# Antibody mutations against Mytilus xylosyltransferase oxt-like

Target, xylosyltransferase oxt-like from Mytilus (possibly a single domain): MNPDVSPTAAVSCLIKTCQNGNCVNDSCQCTPNYAGDYCQKAYSLSGCYWNDLPVELIIPLITPQICVDACIKGSYEYAGLRIGYRCKCGTNISDPFQAAMSACDVDCNGDSAYKCGGAQAMSIYHIV

Starting antibody Fv, numbered sequentially along each chain: VH: EVQLVESGGGLVQPGGSLRLSCAASGFTFSKSLMVWVRQAPGKGLEWVAFITPDGGDGYYADTMKGRFTISRDNSKNTLYLQMNSLRAEDTAVYYCTRFPITPGQKDVWGQGTLVTVSS VL: DIQMTQSPSSLSASVGDRVTITCSASSSINYLYWYQQKPGKSPKPWIYRTSNLESGVPSRFSGSGSGTDFTLTISSLQPEDFATYYCQHKGNNRITFGQGTKVEIK

In silico complex, binder last:
């Protein structure tokens, strides 16, 4: 039987070193404001923007960290959230037009403790 | 060819009203953030208002608040500025412009329409 | 609200001169935009995101700055550069222009 690395927690967490988090069940559990497979990328809210980003990802029950993590996997430097459920990625914010933070007032579908943009504006995170 | 053409300017008495129009062509108007900017004769540029792509939110300079209303009709590719309670200091050339919010968009400016408020 | 103050308000210069225009913001901003306007014409986008020349803008133009202090520089003034230049910022649901700098023939 070929051992599955994912269900073989002892092997994966034995060799997996998380930079800003802890390995649990063969995956890194990142501290706040870190993401990536090894929690190797910092991210922070750049602000609320009227701008759009070009690449949309379909992810159920989105949160800011989940969207950021998905954009890291696509090698993007920016992650944006809109209307509580849209996750978008991009390499830059072309011609930034920042909105007041009150324009990004819609709760995330995946966790109502966080805001995920607004009806017209996008919460945009920068990934370092 | 991307174009913005303003119309509706003219001579109006103080306290009067005027509605400016801006006809847009050559781009997806309904996905564009639209702006009114004015310039009094011999003076600098002054932002008046902007409106979101779907027309749900308009934002105004403090001096215009309560007197001017920005709106759009995406089915007609037309931007509007309703100006009420006009004053002499509202005399200006009014420019329609598109500010870029998506990759590849560029600033686009119309030629302007003159509004003169004089008794 | 962010105020944009340009300096000087006007200047006279000769062809070939190096010209520097400054724009100061009342608080820190990330990006600044420049527009060129000739009499009787609409403003033209000139420099975007502080230092990037718009298409067709000659390489003698440059933009720089960060925080509150920004500059537009013309390394060797040409006859077609006599115009009024405006700085502009956009953010927090507002758009703000500087008062303009008129560049005139000496």
């Amino acid at each position: 039987m070929n051992p599955d690395v994912s269900p073989t927690a002892a092997v994966s967490c034995l060799i997996k070193t998380c930079q800003n988090g802890n390995c649990v069940n063969d995956s890194c559990q990142c501290t706040p404001n870190y993401a990536g497979d090894y929690c190797q990328k910092a991210y922070s809210l750049s602000g609320c923007y009227w701008n759009d980003l070009p690449v949309e990802l379909i992810i159920p029950l989105i949160t800011p960290q989940i969207c950021v993590d998905a954009c890291i996997k696509g090698s993007y430097e920016y992650a944006g959230l809109r209307i509580g459920y849209r996750c978008k990625c991009g390499t830059n914010i072309s011609d930034p037009f920042q909105a007041a933070m009150s324009a990004c007032d819609v709760d995330c579908n995946g966790d109502s403790a966080y805001k995920c943009g607004g009806a017209q504006a996008m919460s945009i995170y920068h990934i370092v | 060819e991307v174009q913005l053409v303003e119309s509706g300017g003219g001579l109006v008495q103080p306290g009067g009203s005027l509605r400016l129009s801006c006809a847009a062509s050559g781009f997806t108007f309904s996905k564009s953030l639209m702006v009114w900017v004015r310039q009094a004769p011999g003076k600098g540029l002054e932002w008046v208002a902007f409106i979101t792509p779907d027309g749900g939110d308009g934002y105004y300079a403090d001096t215009m608040k309560g007197r001017f209303t920005i709106s759009r009709d995406n089915s007609k590719n037309t931007l509007y500025l309703q100006m009420n309670s006009l004053r002499a200091e509202d005399t200006a050339v009014y420019y329609c412009t598109r500010f870029p919010i998506t990759p590849g968009q560029k600033d686009v400016w119309g030629q302007g329409t003159l509004v003169t408020v004089s008794s | 609200d962010i105020q944009m103050t340009q300096s000087p308000s006007s200047l006279s210069a000769s062809v070939g001169d190096r010209v520097t225009i400054t724009c100061s913001a009342s608080s820190s901003i990330n990006y600044l935009y420049w527009y060129q306007q000739k009499p009787g014409k609409s403003p033209k986008p000139w420099i975007y995101r502080t230092s990037n020349l718009e298409s067709g803008v000659p390489s003698r133009f440059s933009g720089s700055g960060s925080g509150t202090d920004f500059t537009l520089t013309i390394s060797s003034l040409q006859p077609e550069d006599f115009a009024t230049y405006y700085c502009q910022h956009k953010g927090n649901n507002r758009i703000t222009f500087g008062q303009g700098t008129k560049v005139e023939i000496k």

All structures and outcomes here are computed rather than measured, with each effect judged by comparing predicted interfaces.

## CDR-L3 and target F97

What happens when light-chain K changes to P at position 90, in CDR-L3?

Prediction: The mutant scores above the starting design and becomes the incumbent. Both side chains rest against target F97, but proline is uncharged and may steady the loop. Heavy-chain F99 gains contact with target D95 and F97, and light-chain Y31 gains a hydrogen bond to the target's Q98 backbone, while light-chain Y33 loses one to D95.

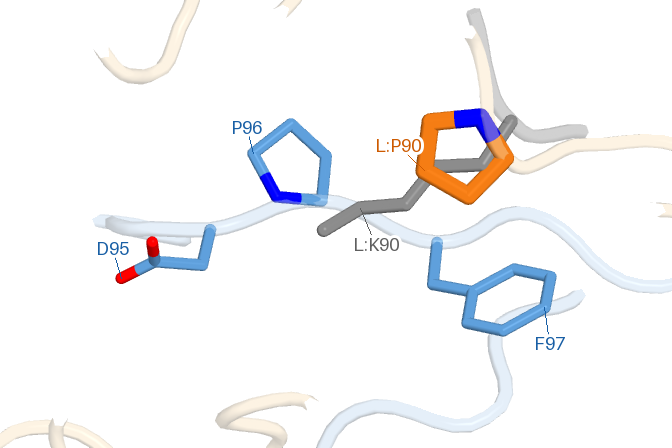
Light-chain K to P at position 90 near target D95, P96 and F97, with the old side chain gray, the new one orange and target residues blue. Each close-up shows one of several predicted models, with close polar atoms joined by dashes; only those that persist from model to model count as bonds in the text.

## The heavy-chain loops near target W50 and D95

How does heavy-chain K in place of T at position 52, in CDR-H2, affect the design?

Prediction: It scores far below the incumbent. Threonine sits against target W50 and Q120, whereas the lysine mutant has no reliable binding arrangement. A long, charged side chain may not fit there.

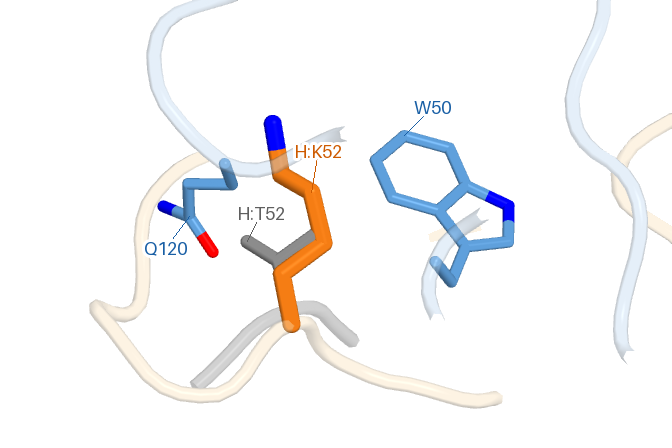
Heavy-chain T to K at position 52, with target W50 and Q120.

What follows from heavy-chain P to W at position 100, in CDR-H3?

Prediction: This mutant scores well below the incumbent. Proline lies against target D95, and with tryptophan the antibody cannot be placed with confidence. The larger ring may crowd the site, or the loop may need proline's constraint.

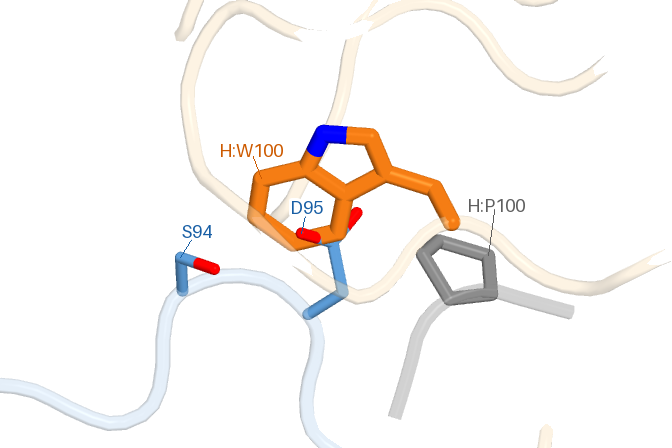
Heavy-chain P to W at position 100, overlaid on the earlier pose, with target S94 and D95.

How does heavy-chain T to A at position 52 compare?

Prediction: It scores far below the incumbent. Alanine still touches target W50 and Q120, but neighbouring heavy-chain D54 trades its hydrogen bond to Q120 for a salt bridge with target R82. Taken with the lysine mutant, this suggests that the site suits threonine's modest size and perhaps its hydroxyl.

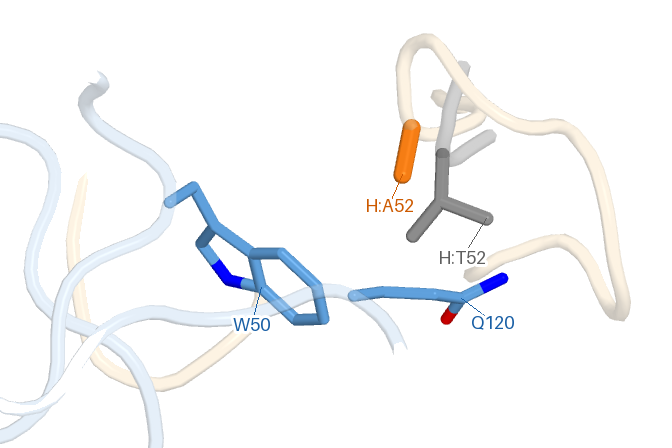
Heavy-chain T to A at position 52, beside target W50 and Q120.

What is the effect of heavy-chain P to M at position 100?

Prediction: Here the design scores a long way below the incumbent. Proline's contact with target D95 gives way to an uncertain placement. Since flexible methionine and bulky tryptophan both fare poorly, proline's compactness or backbone constraint probably matters.

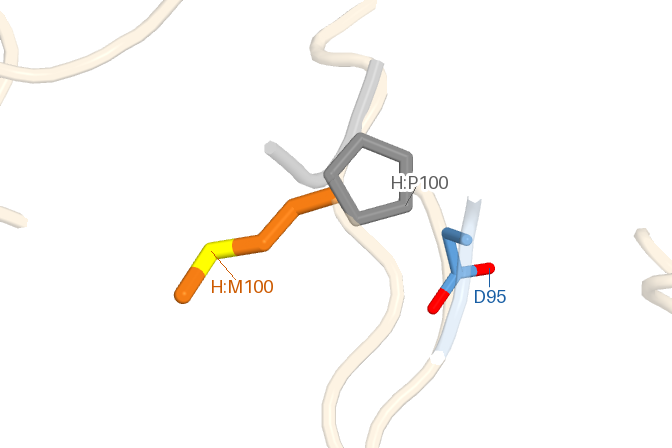
Heavy-chain P to M at position 100, superimposed on the earlier pose, near target D95.

## The light chain along target D95 to Q98

Where does light-chain I to F at position 95, in CDR-L3, leave the design?

Prediction: The mutant scores below the incumbent. Phenylalanine keeps the contact with target F97, but light-chain Y31 and Y33 lose their hydrogen bonds to the target backbone, and heavy-chain I101 leaves target W50. The bigger ring may nudge the interface out of register, despite new hydrogen bonds elsewhere.

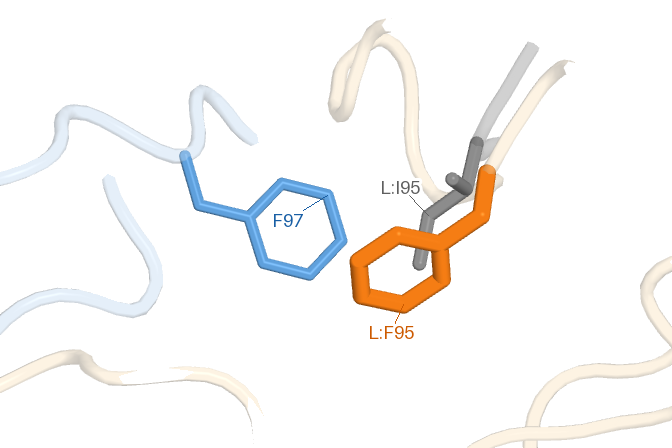
Light-chain I to F at position 95, with target F97.

What does light-chain Y to F at position 33, in CDR-L1, do?

Prediction: It scores far below the incumbent. Tyrosine touches target D95 and hydrogen-bonds to the P96 backbone. Phenylalanine instead meets target L61, with the antibody docked differently. Only a hydroxyl is removed, so that group likely helps anchor the original arrangement.

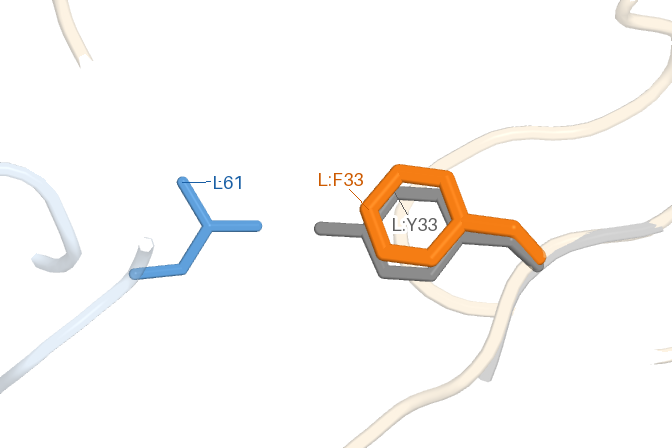
Light-chain Y to F at position 33, with the old binder laid onto the new pose, near target L61.

How does the design respond to light-chain Y to R at position 31, also in CDR-L1?

Prediction: It scores well below the incumbent. Arginine preserves the contact with target P96 but not tyrosine's hydrogen bond to the Q98 backbone. Light-chain Y33 and R49 also give up backbone hydrogen bonds and engage target D95 instead. Even the new R49 salt bridge apparently cannot compensate.

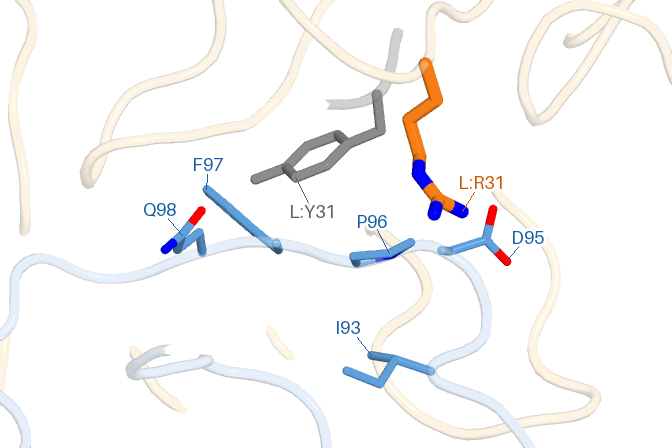
Light-chain Y to R at position 31, with target I93 and D95 through Q98.

## Around target W50

What comes of heavy-chain Y to K at position 59, in CDR-H2?

Prediction: The result scores far below the incumbent. Tyrosine lies against target W50, while the lysine mutant settles into no dependable pose. A broad aromatic face plausibly covers tryptophan better than a flexible, charged chain does.

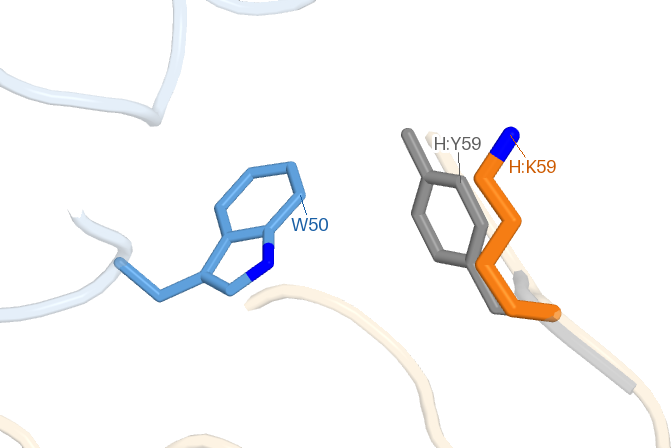
Heavy-chain Y to K at position 59, overlaid on the earlier pose, beside target W50.

How does light-chain N to D at position 93, in CDR-L3, fare?

Prediction: It scores above the incumbent and takes its place, so later mutants carry both light-chain P90 and D93. Like asparagine, aspartate hydrogen-bonds to target W50 and the A100 backbone, and rests against A100. The unchanged contacts do not explain the gain, though a carboxylate may accept those bonds more strongly.

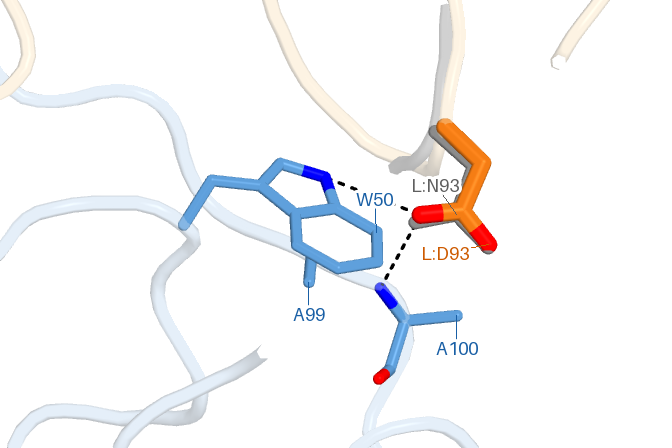
Light-chain N to D at position 93, with target W50, A99 and A100.

What happens with heavy-chain I to W at position 101, in CDR-H3?

Prediction: This mutant scores a long way below the incumbent. Isoleucine fits against target W50 and N51, and its backbone hydrogen-bonds to that of target D52. With tryptophan the docking becomes uncertain, perhaps because the ring prevents such a close approach.

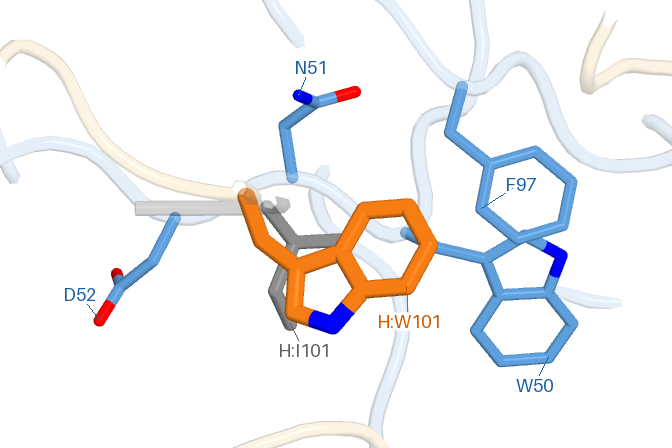
Heavy-chain I to W at position 101, near target W50, N51, D52 and F97.

## Along the target loop from I93 to Q98

What results from light-chain R to S at position 49, in CDR-L2?

Prediction: The design scores below the incumbent. Arginine hydrogen-bonds to the backbone of target I93 and S94 and lies against S94 and P96. Serine only grazes target D95 and P96, and is probably too short to supply those bonds.

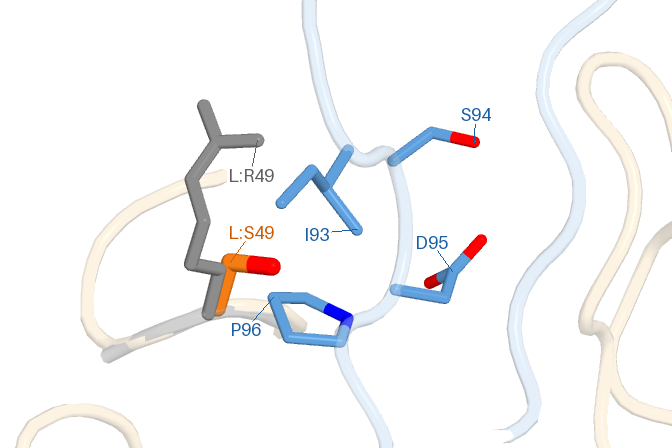
Light-chain R to S at position 49, with target I93 through P96.

How does heavy-chain F to L at position 50, in CDR-H2, turn out?

Prediction: It scores below the incumbent. Phenylalanine touches both target W50 and F97, whereas leucine reaches only F97. Hydrophobicity alone seems insufficient, and the ring may be needed to span the two aromatic residues.

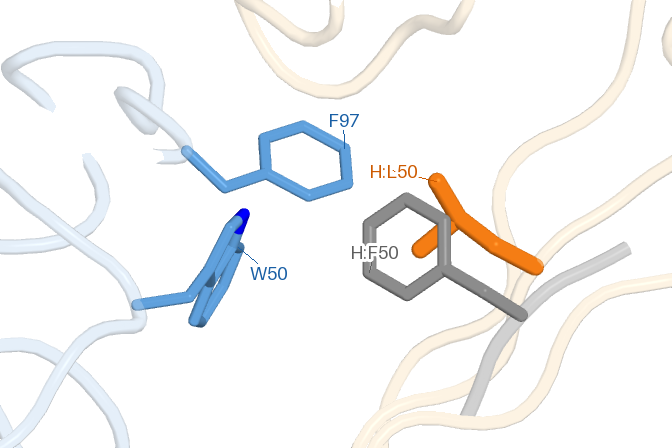
Heavy-chain F to L at position 50, with target W50 and F97.

What is the outcome of light-chain G to T at position 91, in CDR-L3?

Prediction: This mutant scores below the incumbent. Either residue only brushes target F97 and Q98, but nearby light-chain D93 loses its hydrogen bond to the target's A100 backbone. Glycine may allow a loop shape that branched threonine resists.

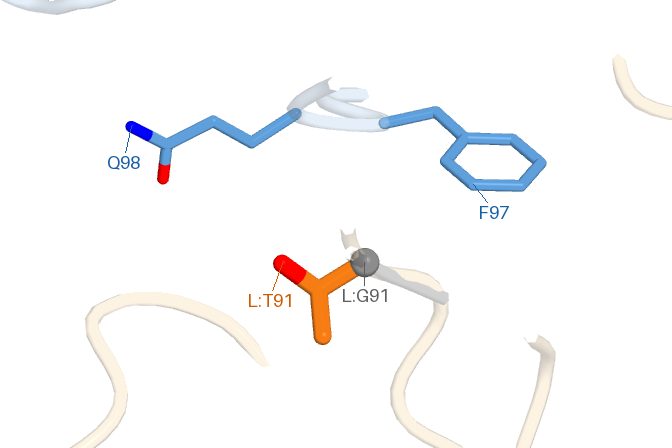
Light-chain G to T at position 91, near target F97 and Q98.

Where does light-chain Y to S at position 31 place the design?

Prediction: It scores below the incumbent. Tyrosine covers target P96 and Q98 and hydrogen-bonds to the Q98 backbone, while serine scarcely reaches P96. As with arginine here, light-chain Y33 also loses its bond to the P96 backbone. Tyrosine's ring and far-reaching hydroxyl probably work together.

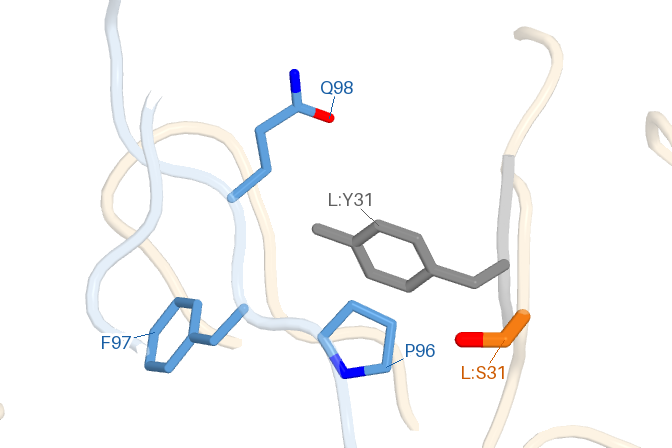
Light-chain Y to S at position 31, with target P96, F97 and Q98.

## The whole interface

The best design carries two light-chain mutations, K to P at position 90 and N to D at position 93, and scores far above the starting antibody.

Its sequence: VH: EVQLVESGGGLVQPGGSLRLSCAASGFTFSKSLMVWVRQAPGKGLEWVAFITPDGGDGYYADTMKGRFTISRDNSKNTLYLQMNSLRAEDTAVYYCTRFPITPGQKDVWGQGTLVTVSS VL: DIQMTQSPSSLSASVGDRVTITCSASSSINYLYWYQQKPGKSPKPWIYRTSNLESGVPSRFSGSGSGTDFTLTISSLQPEDFATYYCQHPGNDRITFGQGTKVEIK

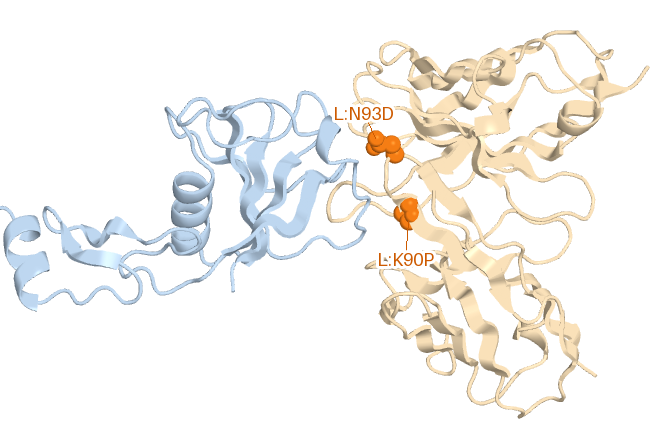
The final complex, with the target pale blue, the binder pale orange and side chains that differ from the start as orange spheres.

The predictions favor close-fitting, mostly nonpolar cover for target W50 and F97: aromatic heavy-chain F50 and Y59, aliphatic heavy-chain I101 and light-chain I95, and compact light-chain P90. Heavy-chain T52 suits the spot beside target W50 and Q120, and light-chain D93 is the preferred hydrogen-bond acceptor for target W50 and A100.

They also favor side chains that reach the target backbone from I93 to Q98, namely light-chain Y31, Y33 and R49, along with heavy-chain P100 and light-chain G91, which probably shape their loops. The changes to avoid, on these predictions, are added bulk at snug positions, positive charge in place of the contacting tyrosines or heavy-chain T52, and trading backbone hydrogen bonds for salt bridges or shorter side chains.